# Single swaps in a minibinder against an MC1 family protein

A tryptophan on a short helix stands out in the binding site of this target, a non-histone chromosomal MC1 family protein. It belongs to a hydrophobic patch on a surface otherwise rich in charged and polar side chains.

Target sequence: MVREDGKRNFALREEDGSEPSEFSGNMPRQAALKAARTLEPAPSEEEAERTTIRLREKGTEKVHEYEGWAWNDDAPEVDEADDEFWLNDLESITKANVSKQGIEYLDEE

Starting minibinder, 85 residues: HISKKLRKKILEFLVYIKDFLEEFDEEDEDDDDGGVTIDSVAKSLKSDVNDFAKDNGLSKFIFKRFRRIANKIIEKIVAKKKAAQ

Predicted structure:
């Protein structure tokens, strides 16, 4: 499913080969971060467990592999929000990060 | 009124945009990501703002404010990165 805005689509690939979810991005790291935000957050980044995230670029056999982790962190102030006080009364938010592990092709020998 | 849950999701999305752009490095591209620039990434993030609004059913009032904030973040970081070159 090619997006009308030209963004690439990636299928989240489970170990059993099923692809229950899709994420989009101009590059695979954007899709990986979106997937990582669905992980159960740890109380802190140091406690967060690394989870393998495999993203098959739809229309190809190319699989982008990442490690992803998520944690709860203090809600930051957003300078660009100026007078948007409704964003300033939050205590915490979920953050996530990813680390690129490589690329593999499903039909490669 | 906007629920606390939705306000949290909005803030999380703004932080995502900021952190991604600040950590983005064109030198980390491989052959599969050729042609990705700070400008193309910024455009895709503005598209993500629209997707977020649709997916979460933001009112026009909240969407306008959210988009303005998101665009300020994006444009500020893009300008900062271009000035550092």
């Amino acid at each position: 499913m090619v997006r009308e805005d030209g963004k690439r689509n990636f299928a989240l690939r489970e170990e059993d080969g099923s692809e229950p979810s899709e994420f989009s991005g101009n590059m695979p790291r954007q899709a990986a971060l979106k997937a990582a935000r669905t992980l159960e957050p740890a109380p802190s980044e140091e406690e967060a467990e690394r989870t393998t995230i495999r993203l098959r670029e739809k229309g190809t056999e190319k699989v982008h592999e990442y490690e992803g982790w998520a944690w709860n962190d203090d809600a930051p102030e957003v300078d660009e929000a100026d007078d948007e006080f409704w964003l300033n009364d939050l205590e915490s938010i979920t953050k996530a990060n990813v680390s690129k592990q490589g690329i593999e092709y499903l039909d490669e020998e | 009124h906007i629920s606390k849950k939705l306000r949290k999701k909005i803030l999380e999305f703004l932080v995502y945009i900021k952190d991604f752009l600040e950590e983005f490095d064109e030198e980390d591209e491989d052959d599969d990501d050729g042609g990705v620039t700070i400008d193309s990434v910024a455009k895709s993030l503005k598209s993500d703002v629209n997707d977020f609004a649709k997916d979460n059913g933001l009112s026009k009032f909240i969407f306008k404010r959210f988009r303005r904030i998101a665009n300020k973040i994006i444009e500020k970081i893009v300008a900062k990165k271009k000035a550092a070159q």

All structures and outcomes here are computed, with a prediction rather than an experiment behind each verdict.

The binder's first helix lies along target W86, L87, L90 and I93 and continues toward L33. An acidic loop follows, then helix 2 meets target K7, N26 and Q30, and helix 3 faces target E80 and E84. Each design makes one swap in the incumbent, the best design so far, and is compared with it.

## Design 1: E27K

Binder E27 sits in the acidic loop and has no lasting contact with the target. Reversing its charge leaves predicted binding about the same, so the starting design remains the incumbent. The lysine finds no partner either, and although binder V36 loses contact with target M27, the position seems too remote for its charge to matter.

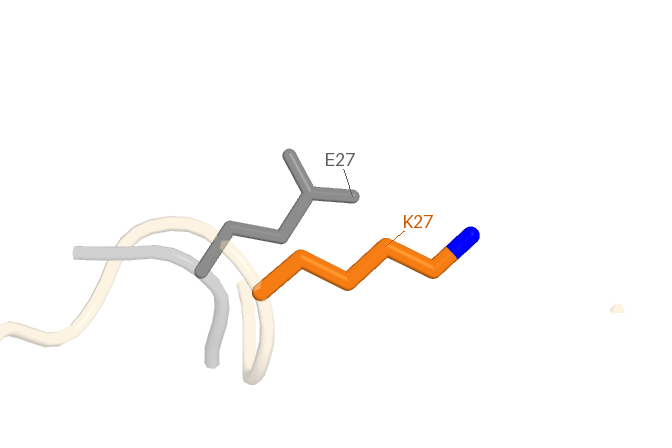
E27K, with the old side chain in gray and the new one in orange; target residues, blue in these close-ups, are too distant to be drawn here. The close-ups each come from a single predicted structure, whose polar contacts are dashed; the description keeps to bonds found in a majority of the models.

## Design 2: F20V

Binder F20, in helix 1, rests against target M27, R29, Q30 and L33. With valine in its place the design is a better predicted binder, and it becomes the incumbent.

V20 touches only target Q30, but its neighbours pick up contacts: binder Y16 reaches target K34, binder K18 forms a salt bridge with target E80, and binder E23 settles against target R29. The bulky ring may have kept the helix from seating well, so that a smaller side chain benefits the whole segment.

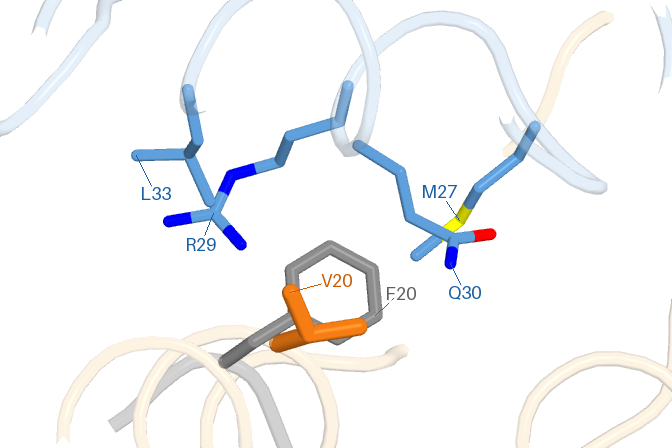
F20V beside target M27, R29, Q30 and L33.

## Design 3: E29K

Binder E29, in the acidic loop, only grazes target M27. The swap to lysine makes no appreciable difference to the modelled interface and is set aside. Binder K29 has no regular partner. Elsewhere, binder D51 gains a salt bridge to target R3 while binder D33 loses its bridge to target K62, changes that may offset each other or simply count for little.

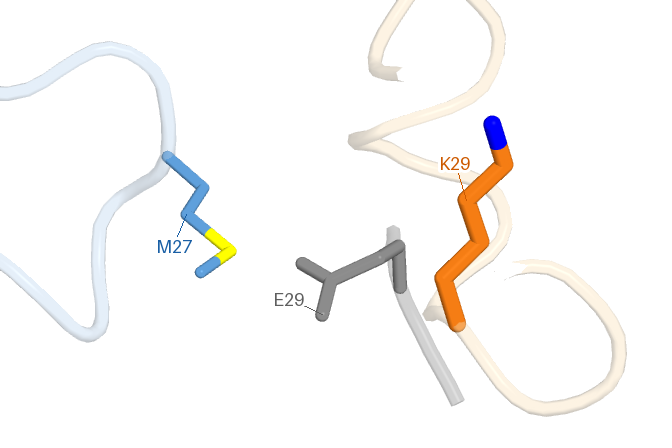
E29K with target M27.

## Design 4: K43A

Binder K43 lies in helix 2, in marginal contact with target D5. Trimming it to alanine is expected neither to help nor to hurt, and the incumbent stands. A43 does not engage the target. Opposite charges near each other can look important, but this lysine apparently contributes little.

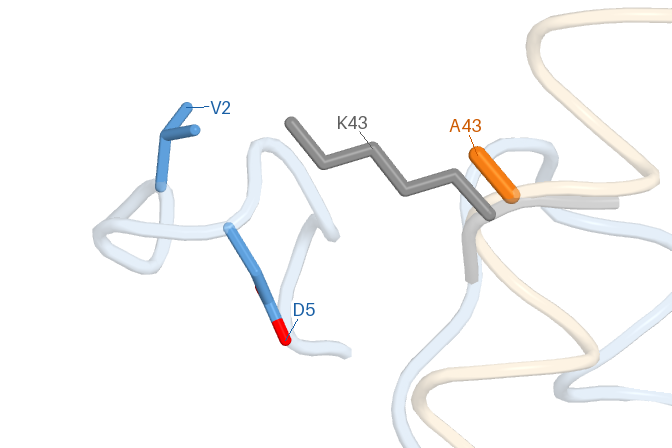
K43A near target V2 and D5.

## Design 5: D48T

Binder D48, in helix 2, forms salt bridges with target K7 and K34. Replacing it with threonine brings a large predicted loss, so the aspartate stays.

T48 merely brushes those lysines. Hydrogen bonding around target N26 also rearranges, and binder V41 loses its hold on target N26 and M27. The likely cause is removal of a negative charge that draws the lysines to helix 2. Threonine's branched side chain, a mediocre fit for helices, may add to the cost.

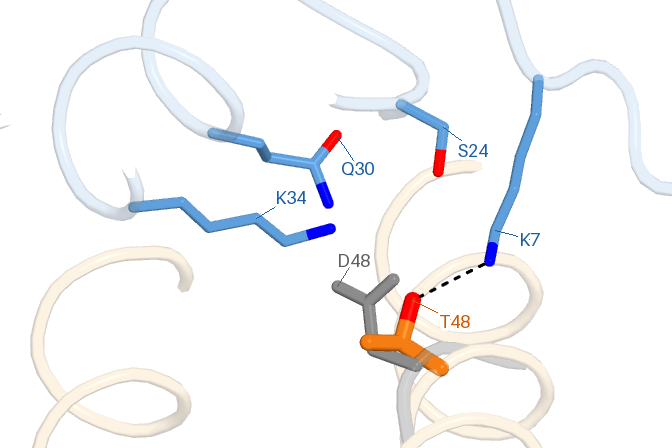
D48T among target K7, S24, Q30 and K34.

## Design 6: L45I

Binder L45, also in helix 2, makes glancing contact with target Q30. Its isomer isoleucine gives a comparable predicted binder and is not carried forward. I45 meets target Q30 just as lightly, which suggests that the interface depends little on where this side chain branches.

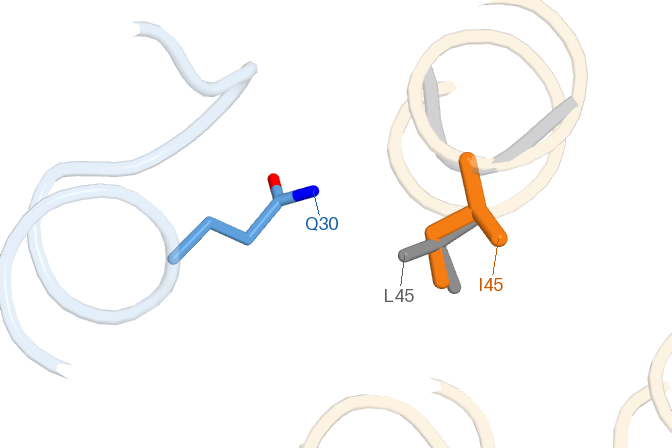
L45I next to target Q30.

## Design 7: S44D

Binder S44, in helix 2, nestles against target K7 and N26 and hydrogen-bonds to target Q30. Aspartate here is predicted to diminish binding, and the incumbent is unchanged.

Locally the swap looks attractive: D44 keeps those contacts, touches target G25 and adds a salt bridge to target K7. However, binder V41 loses its backbone hydrogen bond to target N26, and binder S47 parts from target D5. A larger side chain probably displaces its neighbours, costing more than the new bridge returns.

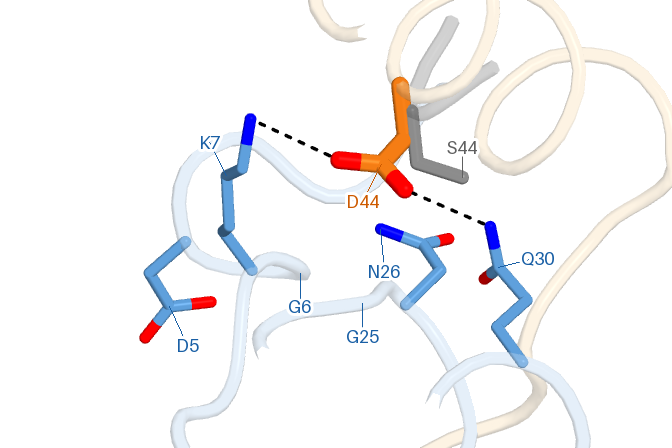
S44D surrounded by target D5, G6, K7, G25, N26 and Q30.

## Design 8: D48S

This swap puts serine in place of binder D48, the helix 2 partner of target K7 and K34. The modelled interface deteriorates, and the swap is dropped.

S48 holds neither lysine, and the salt bridge from binder K18 to target E80 is among the contacts lost elsewhere. Since serine and threonine both fall short, a hydroxyl seems unable to stand in for the carboxylate. Serine costs less, perhaps because it is unbranched.

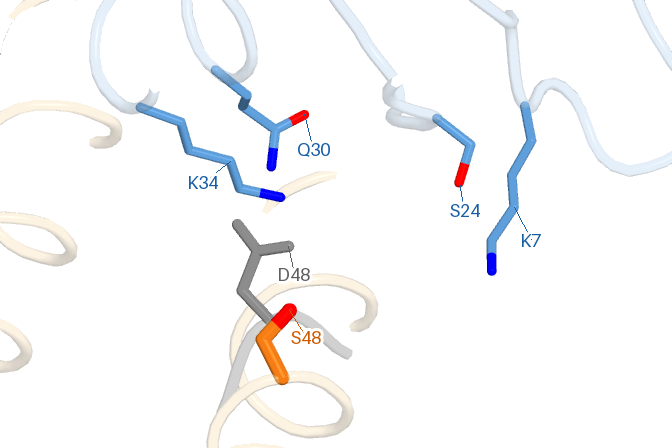
D48S with target K7, S24, Q30 and K34.

## Design 9: Y16K

Binder Y16, in helix 1, lies across target Q30, L33 and K34. With lysine there, the design is a much poorer predicted binder, and the incumbent keeps its tyrosine.

K16 touches only target R37. The contacts of binder K18 with target E80 and of binder E23 with target R29 also suffer. An aromatic ring can cover leucine and the hydrocarbon stems of polar side chains, whereas lysine likely covers less and brings positive charge to an already basic helix.

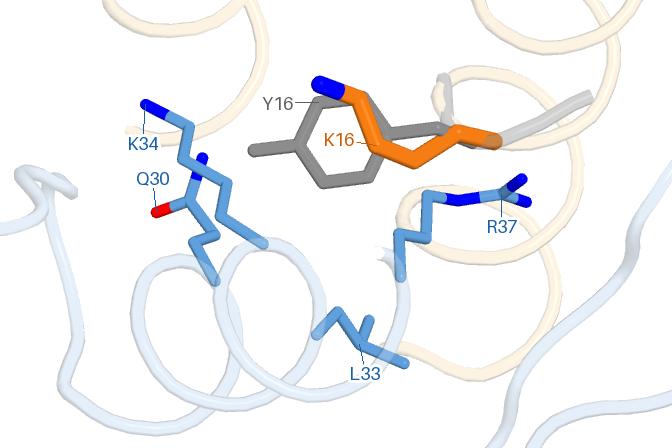
Y16K facing target Q30, L33, K34 and R37.

## Design 10: L14A

Binder L14, in helix 1, skims target V78 and L87. Shortening it to alanine leaves the prediction essentially level, so the incumbent stays. A14 loses those light contacts, while binder D19 gains a backbone hydrogen bond with target R29. The leucine appears peripheral to the hydrophobic patch.

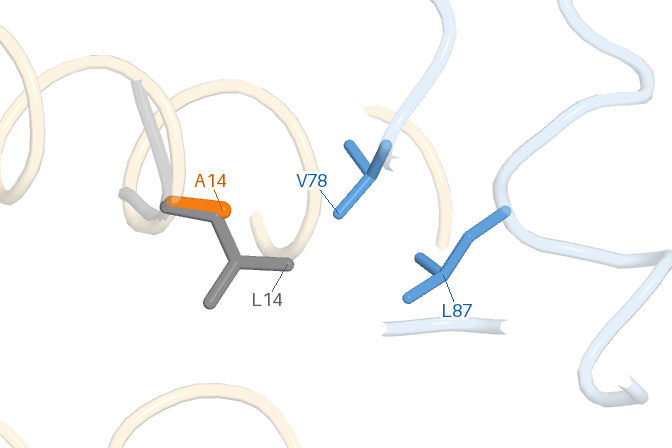
L14A beside target V78 and L87.

## Design 11: S47P

Binder S47, in helix 2, sits against target D5 and K7 and hydrogen-bonds to both. Proline at this position is expected to hurt and is not adopted.

P47 still touches target K7, but the hydrogen bonds are gone, as is the salt bridge from binder D51 to that lysine. Loss of the hydroxyl is a plausible cause. Proline also lacks a backbone amide hydrogen and may distort the helix.

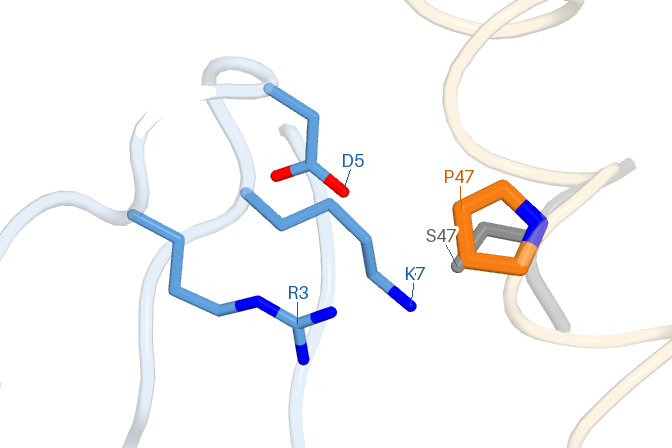
S47P near target R3, D5 and K7.

## Design 12: G34E

Binder G34 lies in the loop leading to helix 2, with no persistent target partner. Glutamate produces no clear change in predicted binding, and the incumbent holds. E34 likewise stays off the target. Nearby, binder D32 comes against target K62 and I103 as binder D33 gives up its bridge to K62, apparently an even trade.

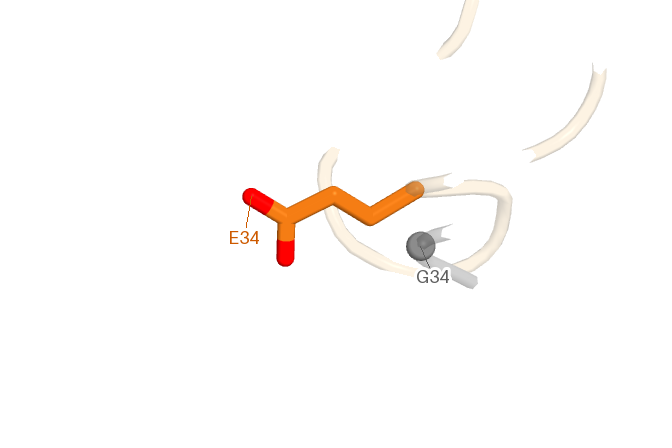
G34E, with no target residue near enough to draw.

## Design 13: G34P

The same loop glycine, binder G34, which does not engage the target, is now replaced by proline. The swap is predicted to boost binding, and this design, carrying F20V and G34P, becomes the incumbent.

P34 makes no lasting contact itself. Binder D32, however, gains a backbone hydrogen bond with target K62 and touches target I103, and binder D33 meets target P28 while losing its bridge to K62. Proline restricts the backbone far more than glycine or glutamate does, so it may steady a loop shape that suits the target.

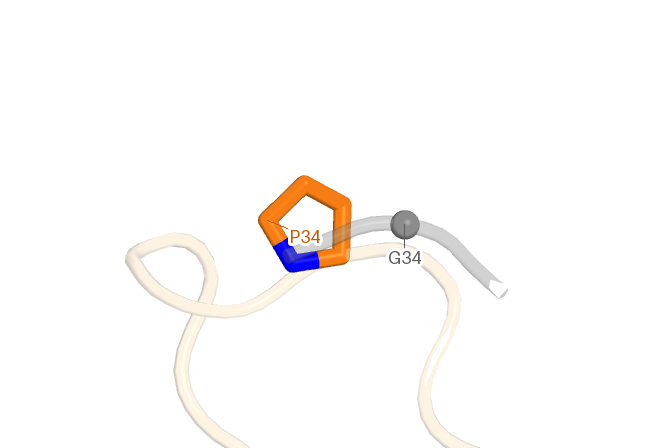
G34P, with no target residue within drawing range.

## Design 14: S44T

Binder S44, lodged against target K7 and N26 and hydrogen-bonded to target Q30, gains a methyl group as threonine. The result is a predicted loss, and serine is retained.

T44 preserves those contacts and adds target G6. Elsewhere, binder V36 shifts from target M27 to N26, and binder D32 loses its backbone hydrogen bond with target K62. Aspartate and threonine both add local contacts yet fare worse, which suggests a snug spot sized for serine.

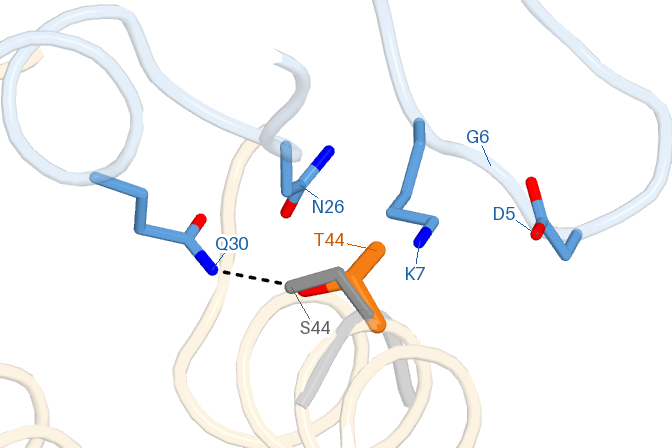
S44T among target D5, G6, K7, N26 and Q30.

## Design 15: E23Q

Binder E23, at the end of helix 1, leans on target R29 and forms a salt bridge with it. The modelled interface is about as good with glutamine, so the incumbent remains. Q23 stays against the arginine and hydrogen-bonds to it, and binder E12 gains a backbone hydrogen bond with target R37. A neutral polar partner seems sufficient here.

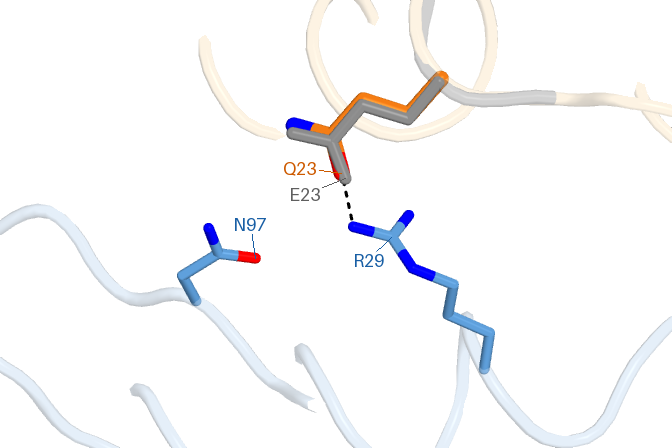
E23Q with target R29 and N97.

## Design 16: D31E

Binder D31, in the acidic loop, has no consistent contact with the target. Lengthening it to glutamate is neutral for predicted binding, and the swap is not kept. E31 also finds no partner and the other contacts are unchanged, as might be expected for a conservative swap away from the interface.

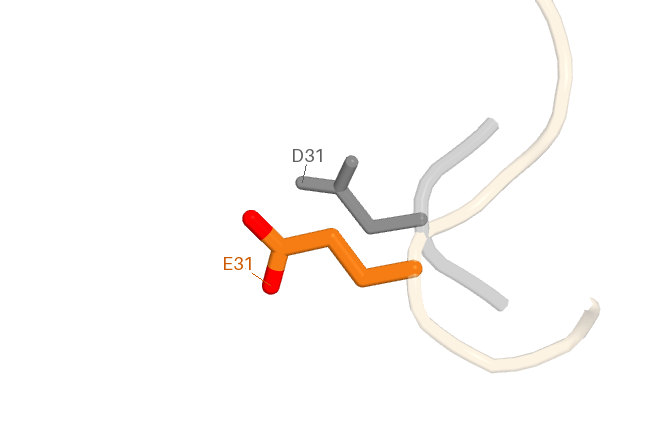
D31E, with no target residue close enough to appear.

## Design 17: S47K

Binder S47, which hydrogen-bonds to target D5 and K7 from helix 2, is swapped for lysine. The design is a poorer predicted binder and does not replace the incumbent.

Despite the nearby acid, binder K47 forms no stable contact with target D5 or any other target residue. Binder K43 also leaves D5, and the loop loses contacts with target K62 and P28. Both proline and lysine remove the serine's hydrogen bonds, pointing to its short hydroxyl side chain as the useful feature.

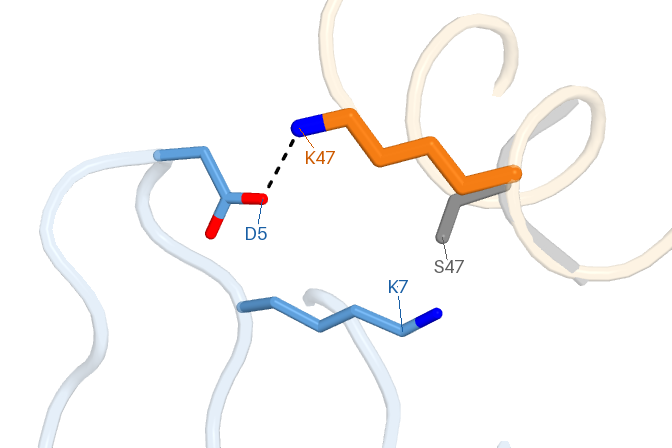
S47K beside target D5 and K7.

## Design 18: D32S

Binder D32, in the loop, has a backbone hydrogen bond with target K62 and rests against target I103. Serine leaves predicted binding much as it was, and the incumbent stands. S32 hydrogen-bonds to target K62 but no longer touches I103. Keeping a polar link to the lysine may be enough, even without the charge.

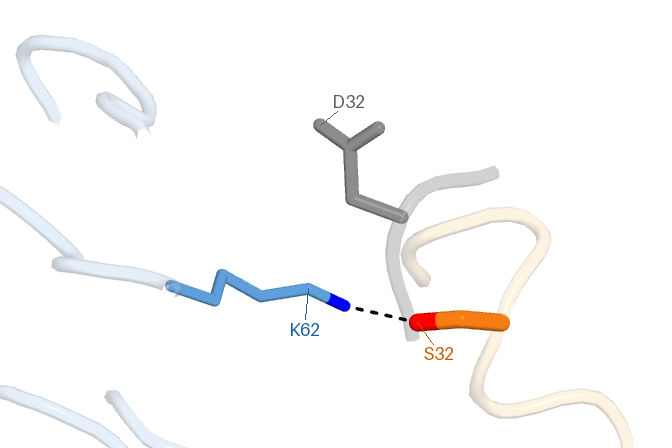
D32S with target K62, the old binder overlaid on the new pose.

## The resulting design: F20V with G34P

The best design overall carries F20V and G34P. It is a far better predicted binder than the starting sequence, and its interface is modelled with confidence.

Final sequence: HISKKLRKKILEFLVYIKDVLEEFDEEDEDDDDPGVTIDSVAKSLKSDVNDFAKDNGLSKFIFKRFRRIANKIIEKIVAKKKAAQ

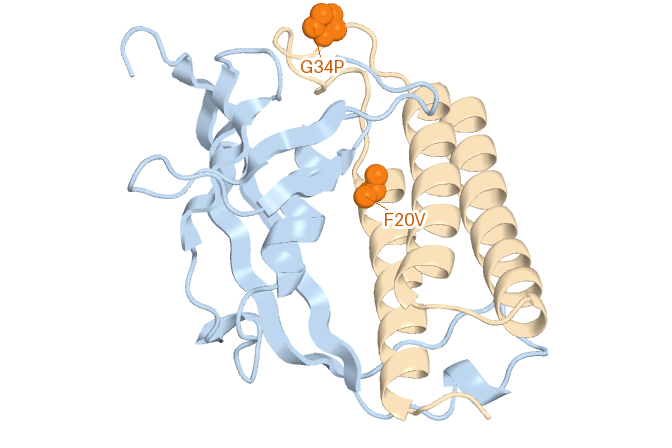
The whole final complex, with the target in pale blue, the binder in pale orange and the side chains changed by F20V and G34P as orange spheres.

## What this target wants from a binder

The predictions favor an aromatic side chain at binder position 16, against target L33 and K34, and a carboxylate at binder position 48, paired with target K7 and K34. The largest predicted losses come from swaps at these positions. They also favor serine at binder positions 44 and 47, where a small hydroxyl side chain can hydrogen-bond to target Q30 and to target D5 and K7, respectively.

The predicted gains come from compact valine in place of phenylalanine at binder position 20 and from proline at binder position 34, both apparently acting through their neighbours' contacts. Binder positions 23 and 32 accept neutral polar residues that keep a hydrogen bond, while the swaps tried at 14, 27, 29, 31, 43 and 45 make little difference.

In the final model, binder I2, R7, I10, L11 and V15 cover the hydrophobic patch around target W86, and binder R65, R68 and K76 pair with target E84 and E80. None of these was swapped, so their importance is inferred from structure alone.

The predictions argue against lysine at binder position 16, removing the charge at 48, enlarging the serine at 44, and giving up the hydrogen bonds at 47. They favor side chains that let the surrounding interface fit, even when a larger one would touch more of the target.